Designing a nanobody against a DUF3846 protein

The target is a DUF3846 domain-containing protein from Eubacteriales, or possibly one domain of it.

Target sequence: MEKTIKVLMVEPMKEPYPSEVENTLEGLQSAVGGYIETVYLEDCAVLVCNEEGKLLGLPGNRSLGNDIITGTFFVAGSNDDGDFVSLTEDKIRQYSDRFQKPEAFTQEQVEDASAIFSLNFYE

Starting nanobody: QLQLVESGGGLVQAGGSMRLSCAASRNIALFDMGWHRQAPGKQRELVAKINFGGTYYADSVKGRFTISRDNTKNTVYLQMNSLKVEDTAVYYCAARSLPTGKTYWGQGTQVTVSS

This is the structural model for those sequences.
Amino acid sequence: MEKTIKVLMVEPMKEPYPSEVENTLEGLQSAVGGYIETVYLEDCAVLVCNEEGKLLGLPGNRSLGNDIITGTFFVAGSNDDGDFVSLTEDKIRQYSDRFQKPEAFTQEQVEDASAIFSLNFYE
Amino acid sequence: QLQLVESGGGLVQAGGSMRLSCAASRNIALFDMGWHRQAPGKQRELVAKINFGGTYYADSVKGRFTISRDNTKNTVYLQMNSLKVEDTAVYYCAARSLPTGKTYWGQGTQVTVSS
């Protein structure tokens, strides 16, 4: 398991940038400023954001499907062993392009957006 | 790969207590953990889960059941108090990997509550 992982960091109203995060629960939580939630983007790529971002009133950052991700988030790699790993250089470029343009959202837009996370263990 | 093994089930009288354990084959610090149960003729239902922001309990068990985890022992517990006949079921430990979203299930342990 990597101790520090390379990620793509995405802050509200900023262009994304490569960064490193300590690969521990504490390090991941520190990067998003609270408890973590994950959104699975594709095989071997996962978005990590603040689980309580809408509750805490964090600013809207980027749209994702029908949802709006709030606050700072990052994209990391994942592997078949169920671990976070460094994002590959190809995926750094891919997600940099995808999240390149900062978006602006009203609080109403954020509150009206549908959540895309599920904690269903039976699936 | 993650393997989960439940233990602690058995026969208990109504009003009694029982503690279930779930031993994980690896570190579970980055896993959401939970307990589900399936009574005869019914669908499997979520009983309790514990993530990094807190705990959740089904309405039918609130105040009676407590989920906890010990990451140093890679173990999750379900303390069941004030047991009712309606709690009779096979209890399954479940884990969801935060990095991958994959869910892993134990084989289950039978809990039988007699009147």

The site includes the target's helical Leu25 and Leu28, strand residues Ile36, Thr38 and Tyr40, the stretch from Ser78 to Phe84, and Phe121 and Tyr122 near the C-terminus. Numbering runs sequentially along each chain, and all mutations are in the nanobody. Every structure and outcome here comes from computation, with nothing measured in the laboratory.

Problem: What happens when the starting design receives Lys49Phe, Ala94Trp, Ser97Leu and Pro99His?

Solution: Computed binding goes down sharply. Originally, Lys49 and Ala94 lie against target Phe121, while Ser97 and Pro99 hold CDR3 beside target Gly82. The mutant cannot be placed reliably, so crowding by the larger side chains is only a guess.

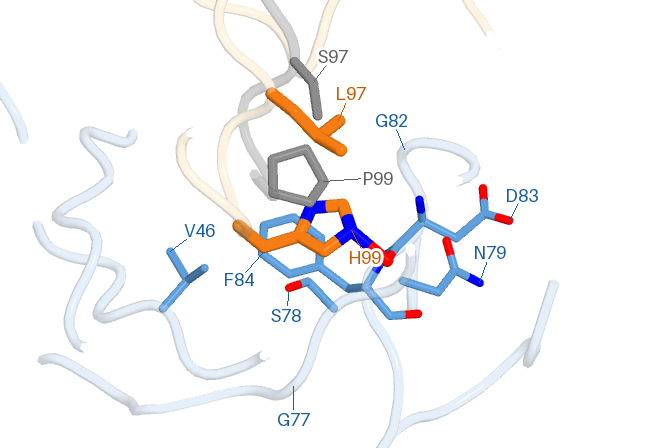
Pro99His and Ser97Leu near target Ser78, Gly82 and Phe84, with old side chains gray, new ones orange and target residues blue. The close-ups each come from a single predicted structure, whose polar contacts are dashed; the text counts only contacts that most of the models share.

Problem: What does Lys102Arg do in CDR3?

Solution: Computed binding stays about level, and lysine is retained. Both positively charged side chains only graze target Asp80.

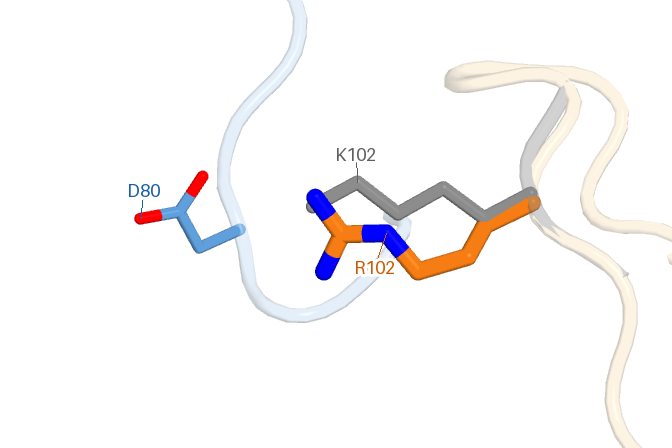
Lys102Arg beside target Asp80.

Problem: How do Leu30Tyr, Asp32Ser, Lys49Ser and Thr100Gly fare together?

Solution: The set is computed to be unfavorable. It replaces Leu30 on the target's hydrophobic Leu25, Leu28 and Phe84, and shortens side chains touching target Phe121 and Gly82. With no dependable pose, the cause remains open.

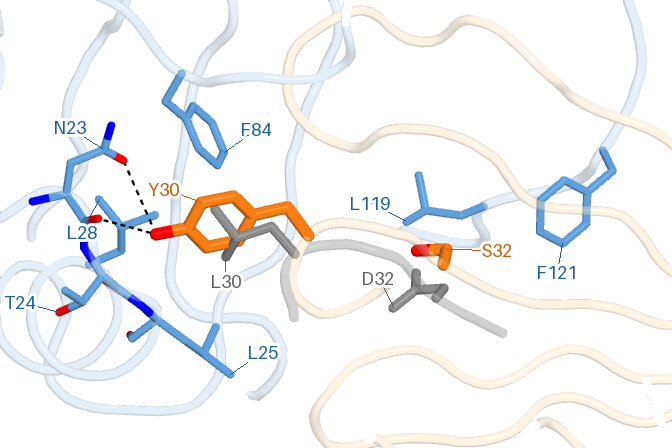
Leu30Tyr and Asp32Ser with target Leu25, Phe84 and Phe121.

Problem: What about introducing aromatic rings through Asp32Phe, Met33Tyr, Arg96Tyr and Leu98Tyr?

Solution: Computed binding goes down. Position 98 keeps its backbone hydrogen bonds to target Thr38 and Tyr40. Position 96 spreads over target Leu119 to Phe121 but loses its bond to Tyr40, and position 32 trades target Phe121 for Asn120. The added bulk apparently offers too little in return.

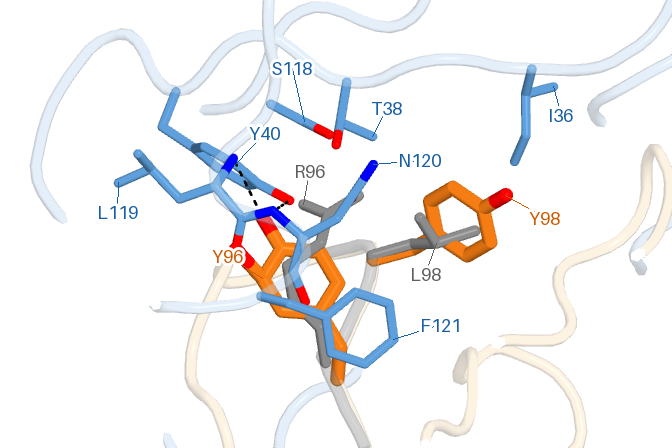
Leu98Tyr and Arg96Tyr with target Ile36, Thr38, Tyr40 and Phe121.

Problem: Where do Leu30Lys, Gly34Ala, Gly53Gln and Ser97Asp lead?

Solution: The mutant is computed to be roughly neutral and is not kept. The nanobody shifts: Gln53 hydrogen-bonds to target Gln29, and Lys49 and Arg96 form salt bridges with target Glu51 and Glu37. Meanwhile, position 30 loses its hydrophobic packing, position 97 its hydrogen bonds, and Arg26 its hold on target Asp81 and Asp83. Gains and losses seem to cancel.

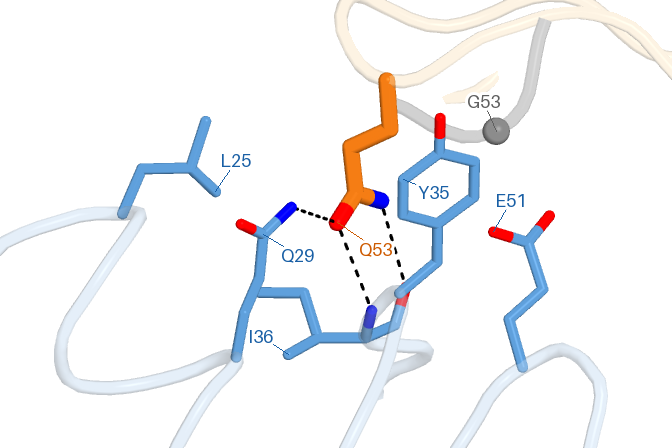
Gly53Gln among target Leu25, Gln29, Tyr35 and Ile36.

Problem: What follows from Leu30Ile, Gly53Asp, Pro99His and Gly101Ala?

Solution: This combination is computed to be strongly unfavorable. The backbones of Pro99 and Gly101 originally bond to target Ser78 and Tyr40. The mutations may distort that loop, but the new pose is too uncertain to tell.

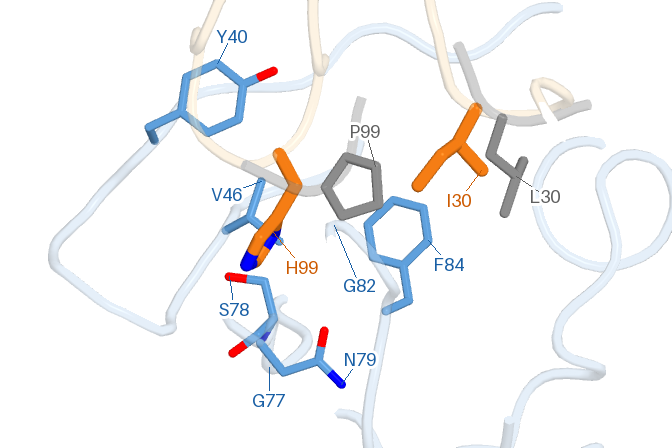
Pro99His and Leu30Ile, overlaid on the earlier pose, near target Tyr40, Ser78 and Phe84.

Problem: What does Ser97Arg do alone?

Solution: Computed binding goes down steeply. Serine hydrogen-bonds to target Tyr40 through its own backbone, and also to the backbone of target Gly82. The mutant has no trustworthy pose; arginine is plausibly too long for this spot.

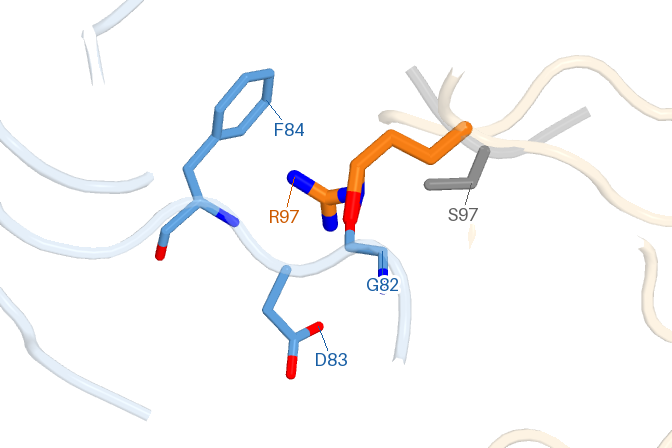
Ser97Arg near target Gly82, Asp83 and Phe84.

Problem: And Pro99Tyr alone?

Solution: It is computed to be highly unfavorable. Proline rests against target Gly82, Asp83 and Phe84, where a large ring probably lacks room, although the mutant's placement is uncertain.

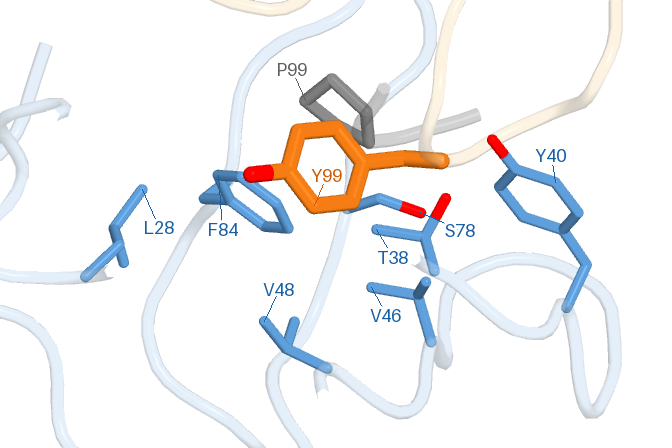
Pro99Tyr, overlaid on the earlier pose, among target Tyr40, Val46, Ser78 and Phe84.

Problem: How does the interface respond to Leu98Ala in CDR3?

Solution: Computed binding goes up, making this the best design so far. Alanine gives up leucine's contact with target Ile36 but preserves the backbone bonds to Thr38 and Tyr40. The nanobody's Phe52 now reaches Ile36, suggesting that leucine stood in its way.

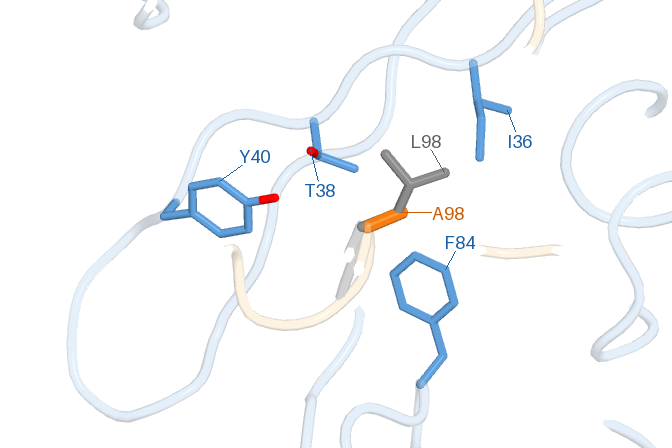
Leu98Ala with target Ile36, Thr38, Tyr40 and Phe84.

Problem: On that design, what comes of Arg26Asn, Asp32Tyr, Ala94Phe and Ala98Lys?

Solution: Computed binding goes far down. The set removes Arg26, which pairs with target Asp83, enlarges position 94 beside target Tyr122, and returns a long side chain to 98. Any of these could contribute, and no reliable pose emerges.

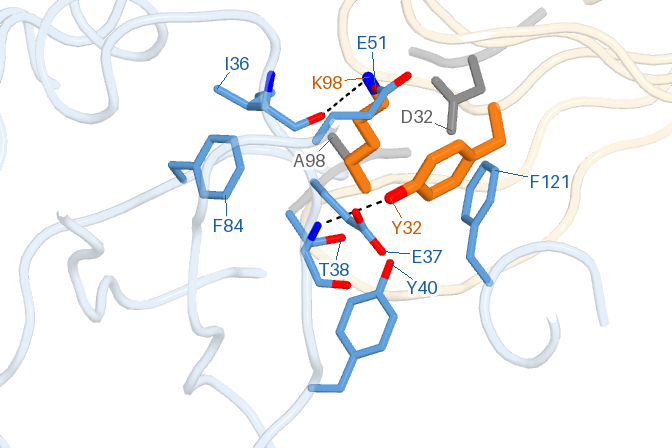
Ala98Lys and Asp32Tyr with target Ile36, Thr38, Tyr40 and Phe121.

Problem: With Ala98 in place, what does Pro99Ala do?

Solution: The mutation is computed to be strongly favorable and is carried forward. Alanine loses the backbone bond to target Ser78 but still touches Asp83 and Phe84. Its neighbors Ser97 and Ala98 gain packing against target Gly82 and Phe84, respectively. Removing proline's rigid ring may let the loop settle closer.

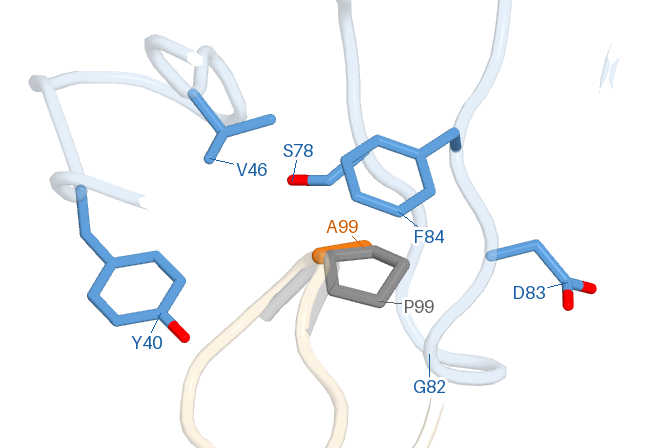
Pro99Ala with target Ser78, Gly82, Asp83 and Phe84.

Problem: What if Ala99Ser adds a hydroxyl there?

Solution: Computed binding goes down markedly, so alanine stays. Serine gains hydrogen bonds to target Ser78, Gly82 and Asp83, while the nanobody's Ser97 loses its packing on Gly82. These contacts hardly explain so large a drop. Perhaps stripping water from the hydroxyl costs more than the bonds repay.

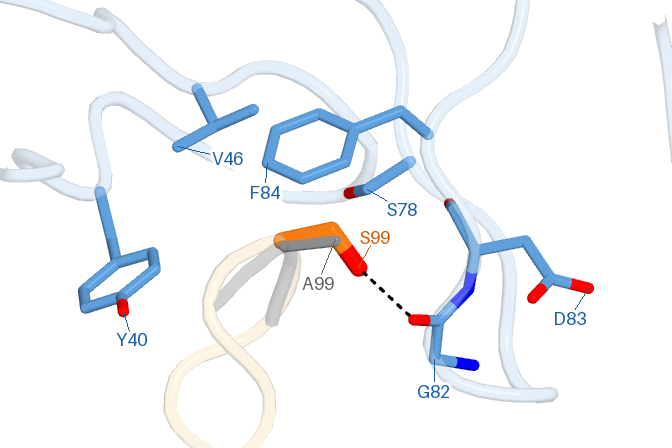
Ala99Ser with target Ser78, Gly82, Asp83 and Phe84.

Problem: What is the effect of Leu30Thr, Asp32Leu, Gly53Lys and Arg96Asn?

Solution: The set is computed to be favorable and joins Ala98 and Ala99 in the best design so far. Lys53 forms a salt bridge with target Glu52 and leans on Tyr35. Leu32 offers target Leu119 and Phe121 a hydrophobic partner in place of a charge. Thr30 retains contact with target Leu25 and Phe84, and the nanobody's Phe31 now meets target Gly82. Asn96 surrenders arginine's packing and its salt bridge to target Glu123. No single mutation can claim the gain.

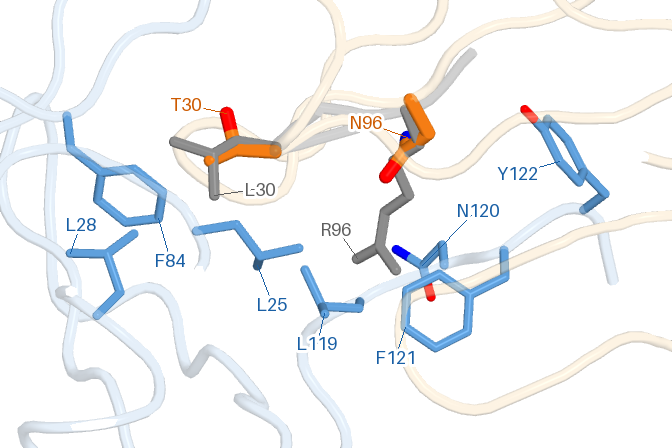
Leu30Thr and Arg96Asn with target Leu25, Phe84, Phe121 and Tyr122.

Problem: How does Gly34Phe in CDR1 affect this design?

Solution: Computed binding is essentially unchanged, and glycine remains. Glycine only brushes target Tyr122, and the ring finds no lasting partner. Leu32 and Lys49 lose packing on the target's C-terminal aromatics, apparently at little net cost.

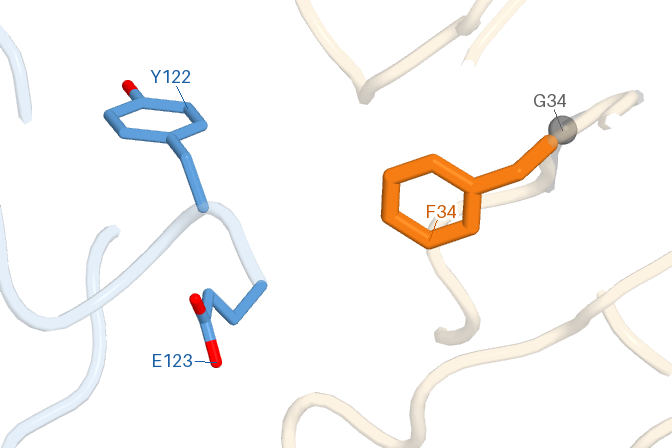
Gly34Phe near target Tyr122 and Glu123.

Problem: What happens if Ala98Leu restores the original residue?

Solution: The reversal is computed to be unfavorable. Leucine regains target Ile36, while the nanobody's Phe52 leaves it for target Tyr35. This mirrors Leu98Ala and supports the idea that the two side chains compete for one surface.

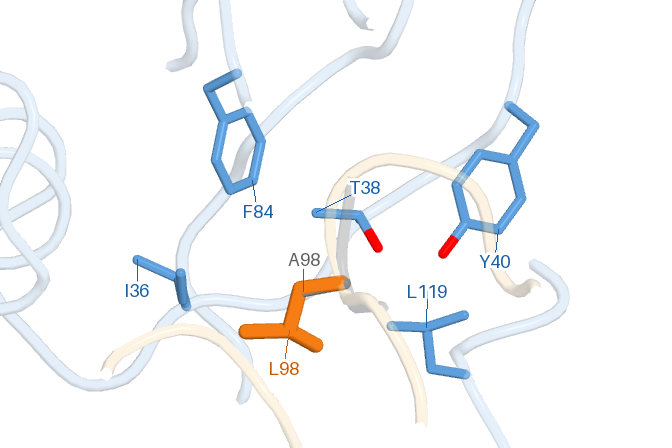
Ala98Leu with target Ile36, Thr38, Tyr40 and Phe84.

Problem: What do Thr30Leu, Asn51Ser, Phe52Asp and Asn96Thr produce?

Solution: Computed binding goes down. Leu30 adds contact with target Leu28, and Asp52 hydrogen-bonds to target Gln29, but position 52 loses target Ile36 and Phe31 loses target Gly82. Positions 51 and 96 make little contact either way. A charge on the hydrophobic patch may be costly, though this mutant cannot isolate it.

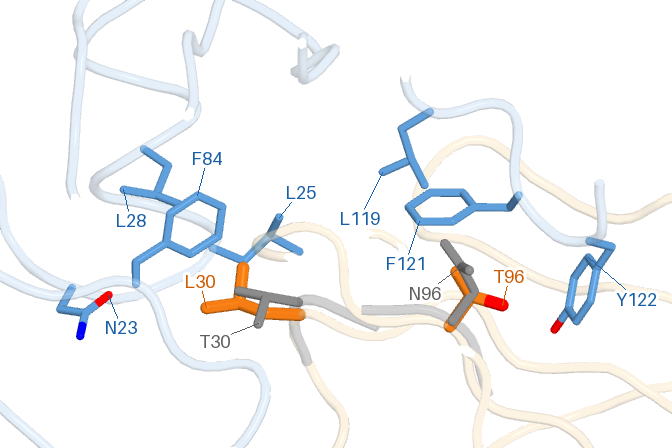
Thr30Leu and Asn96Thr with target Leu25, Leu28, Phe84 and Tyr122.

Problem: What difference does Ser97Thr make?

Solution: It is computed to be very unfavorable. Threonine still touches target Gly82, but the hydrogen bonds to Gly82 and Tyr40 disappear, as does the packing of the nanobody's Phe31. The extra methyl group probably disturbs a close fit.

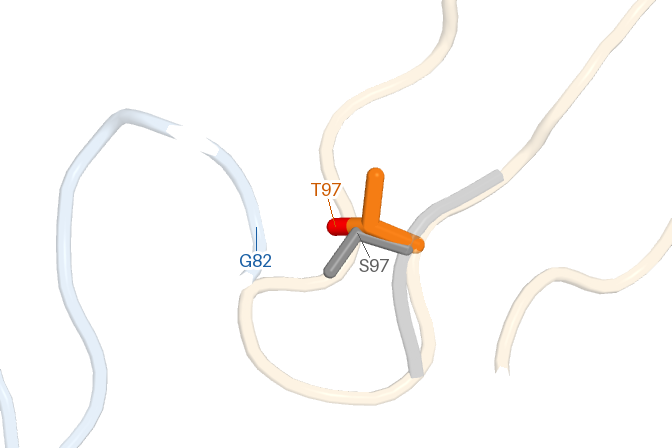
Ser97Thr beside target Gly82.

Problem: How does Phe31Thr fare in CDR1?

Solution: Computed binding goes down a long way. Phenylalanine covers target Gly82, whereas threonine makes no stable contact. Elsewhere, Arg26 loses its bond to target Asp81, Thr30 its contact with target Phe84, and Lys53 its salt bridge. The ring may therefore help seat the whole nanobody.

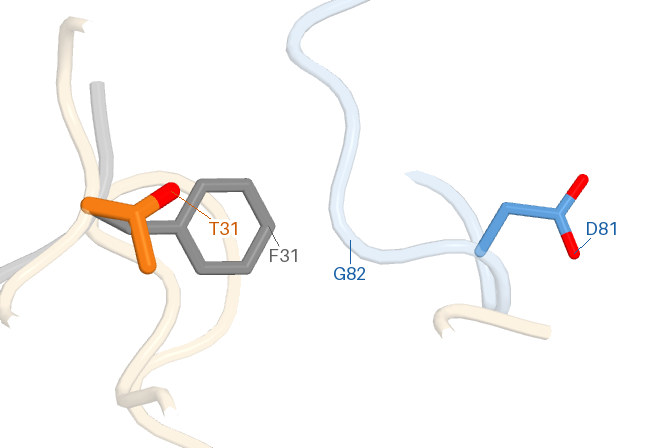
Phe31Thr near target Asp81 and Gly82.

The best design overall carries Leu30Thr, Asp32Leu, Gly53Lys, Arg96Asn, Leu98Ala and Pro99Ala. Its computed binding is far above that of the start, and its interface is predicted with confidence.

Final sequence: QLQLVESGGGLVQAGGSMRLSCAASRNIATFLMGWHRQAPGKQRELVAKINFKGTYYADSVKGRFTISRDNTKNTVYLQMNSLKVEDTAVYYCAANSAATGKTYWGQGTQVTVSS

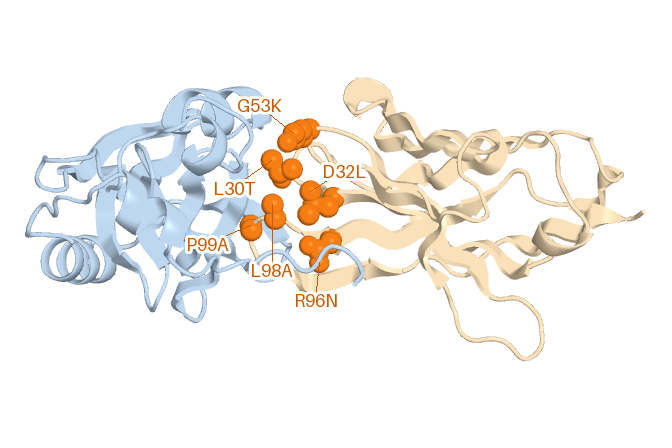
The final complex, with the target pale blue, the nanobody pale orange and side chains that differ from the start as orange spheres.

What, then, does this target want? The predictions favor a compact CDR3 whose backbone, at positions 97, 98 and 101, hydrogen-bonds to the target strand bearing Thr38 and Tyr40. Single mutations support serine at 97, alanine at 98 and 99 beside target Phe84, and phenylalanine at 31 over target Gly82.

With less certainty, since they change only in groups, the predictions also favor hydrophobic Phe52 against target Leu25 and Ile36, Leu32 against target Leu119 and Phe121, and positive charges at 26 and 53 facing target Asp83 and Glu52. They argue against arginine or threonine at 97, leucine at 98, a ring or hydroxyl at 99, and trading the ring at 31 for a small polar side chain. At this site, the fit of the loop appears to matter more than added bulk or extra hydrogen bonds.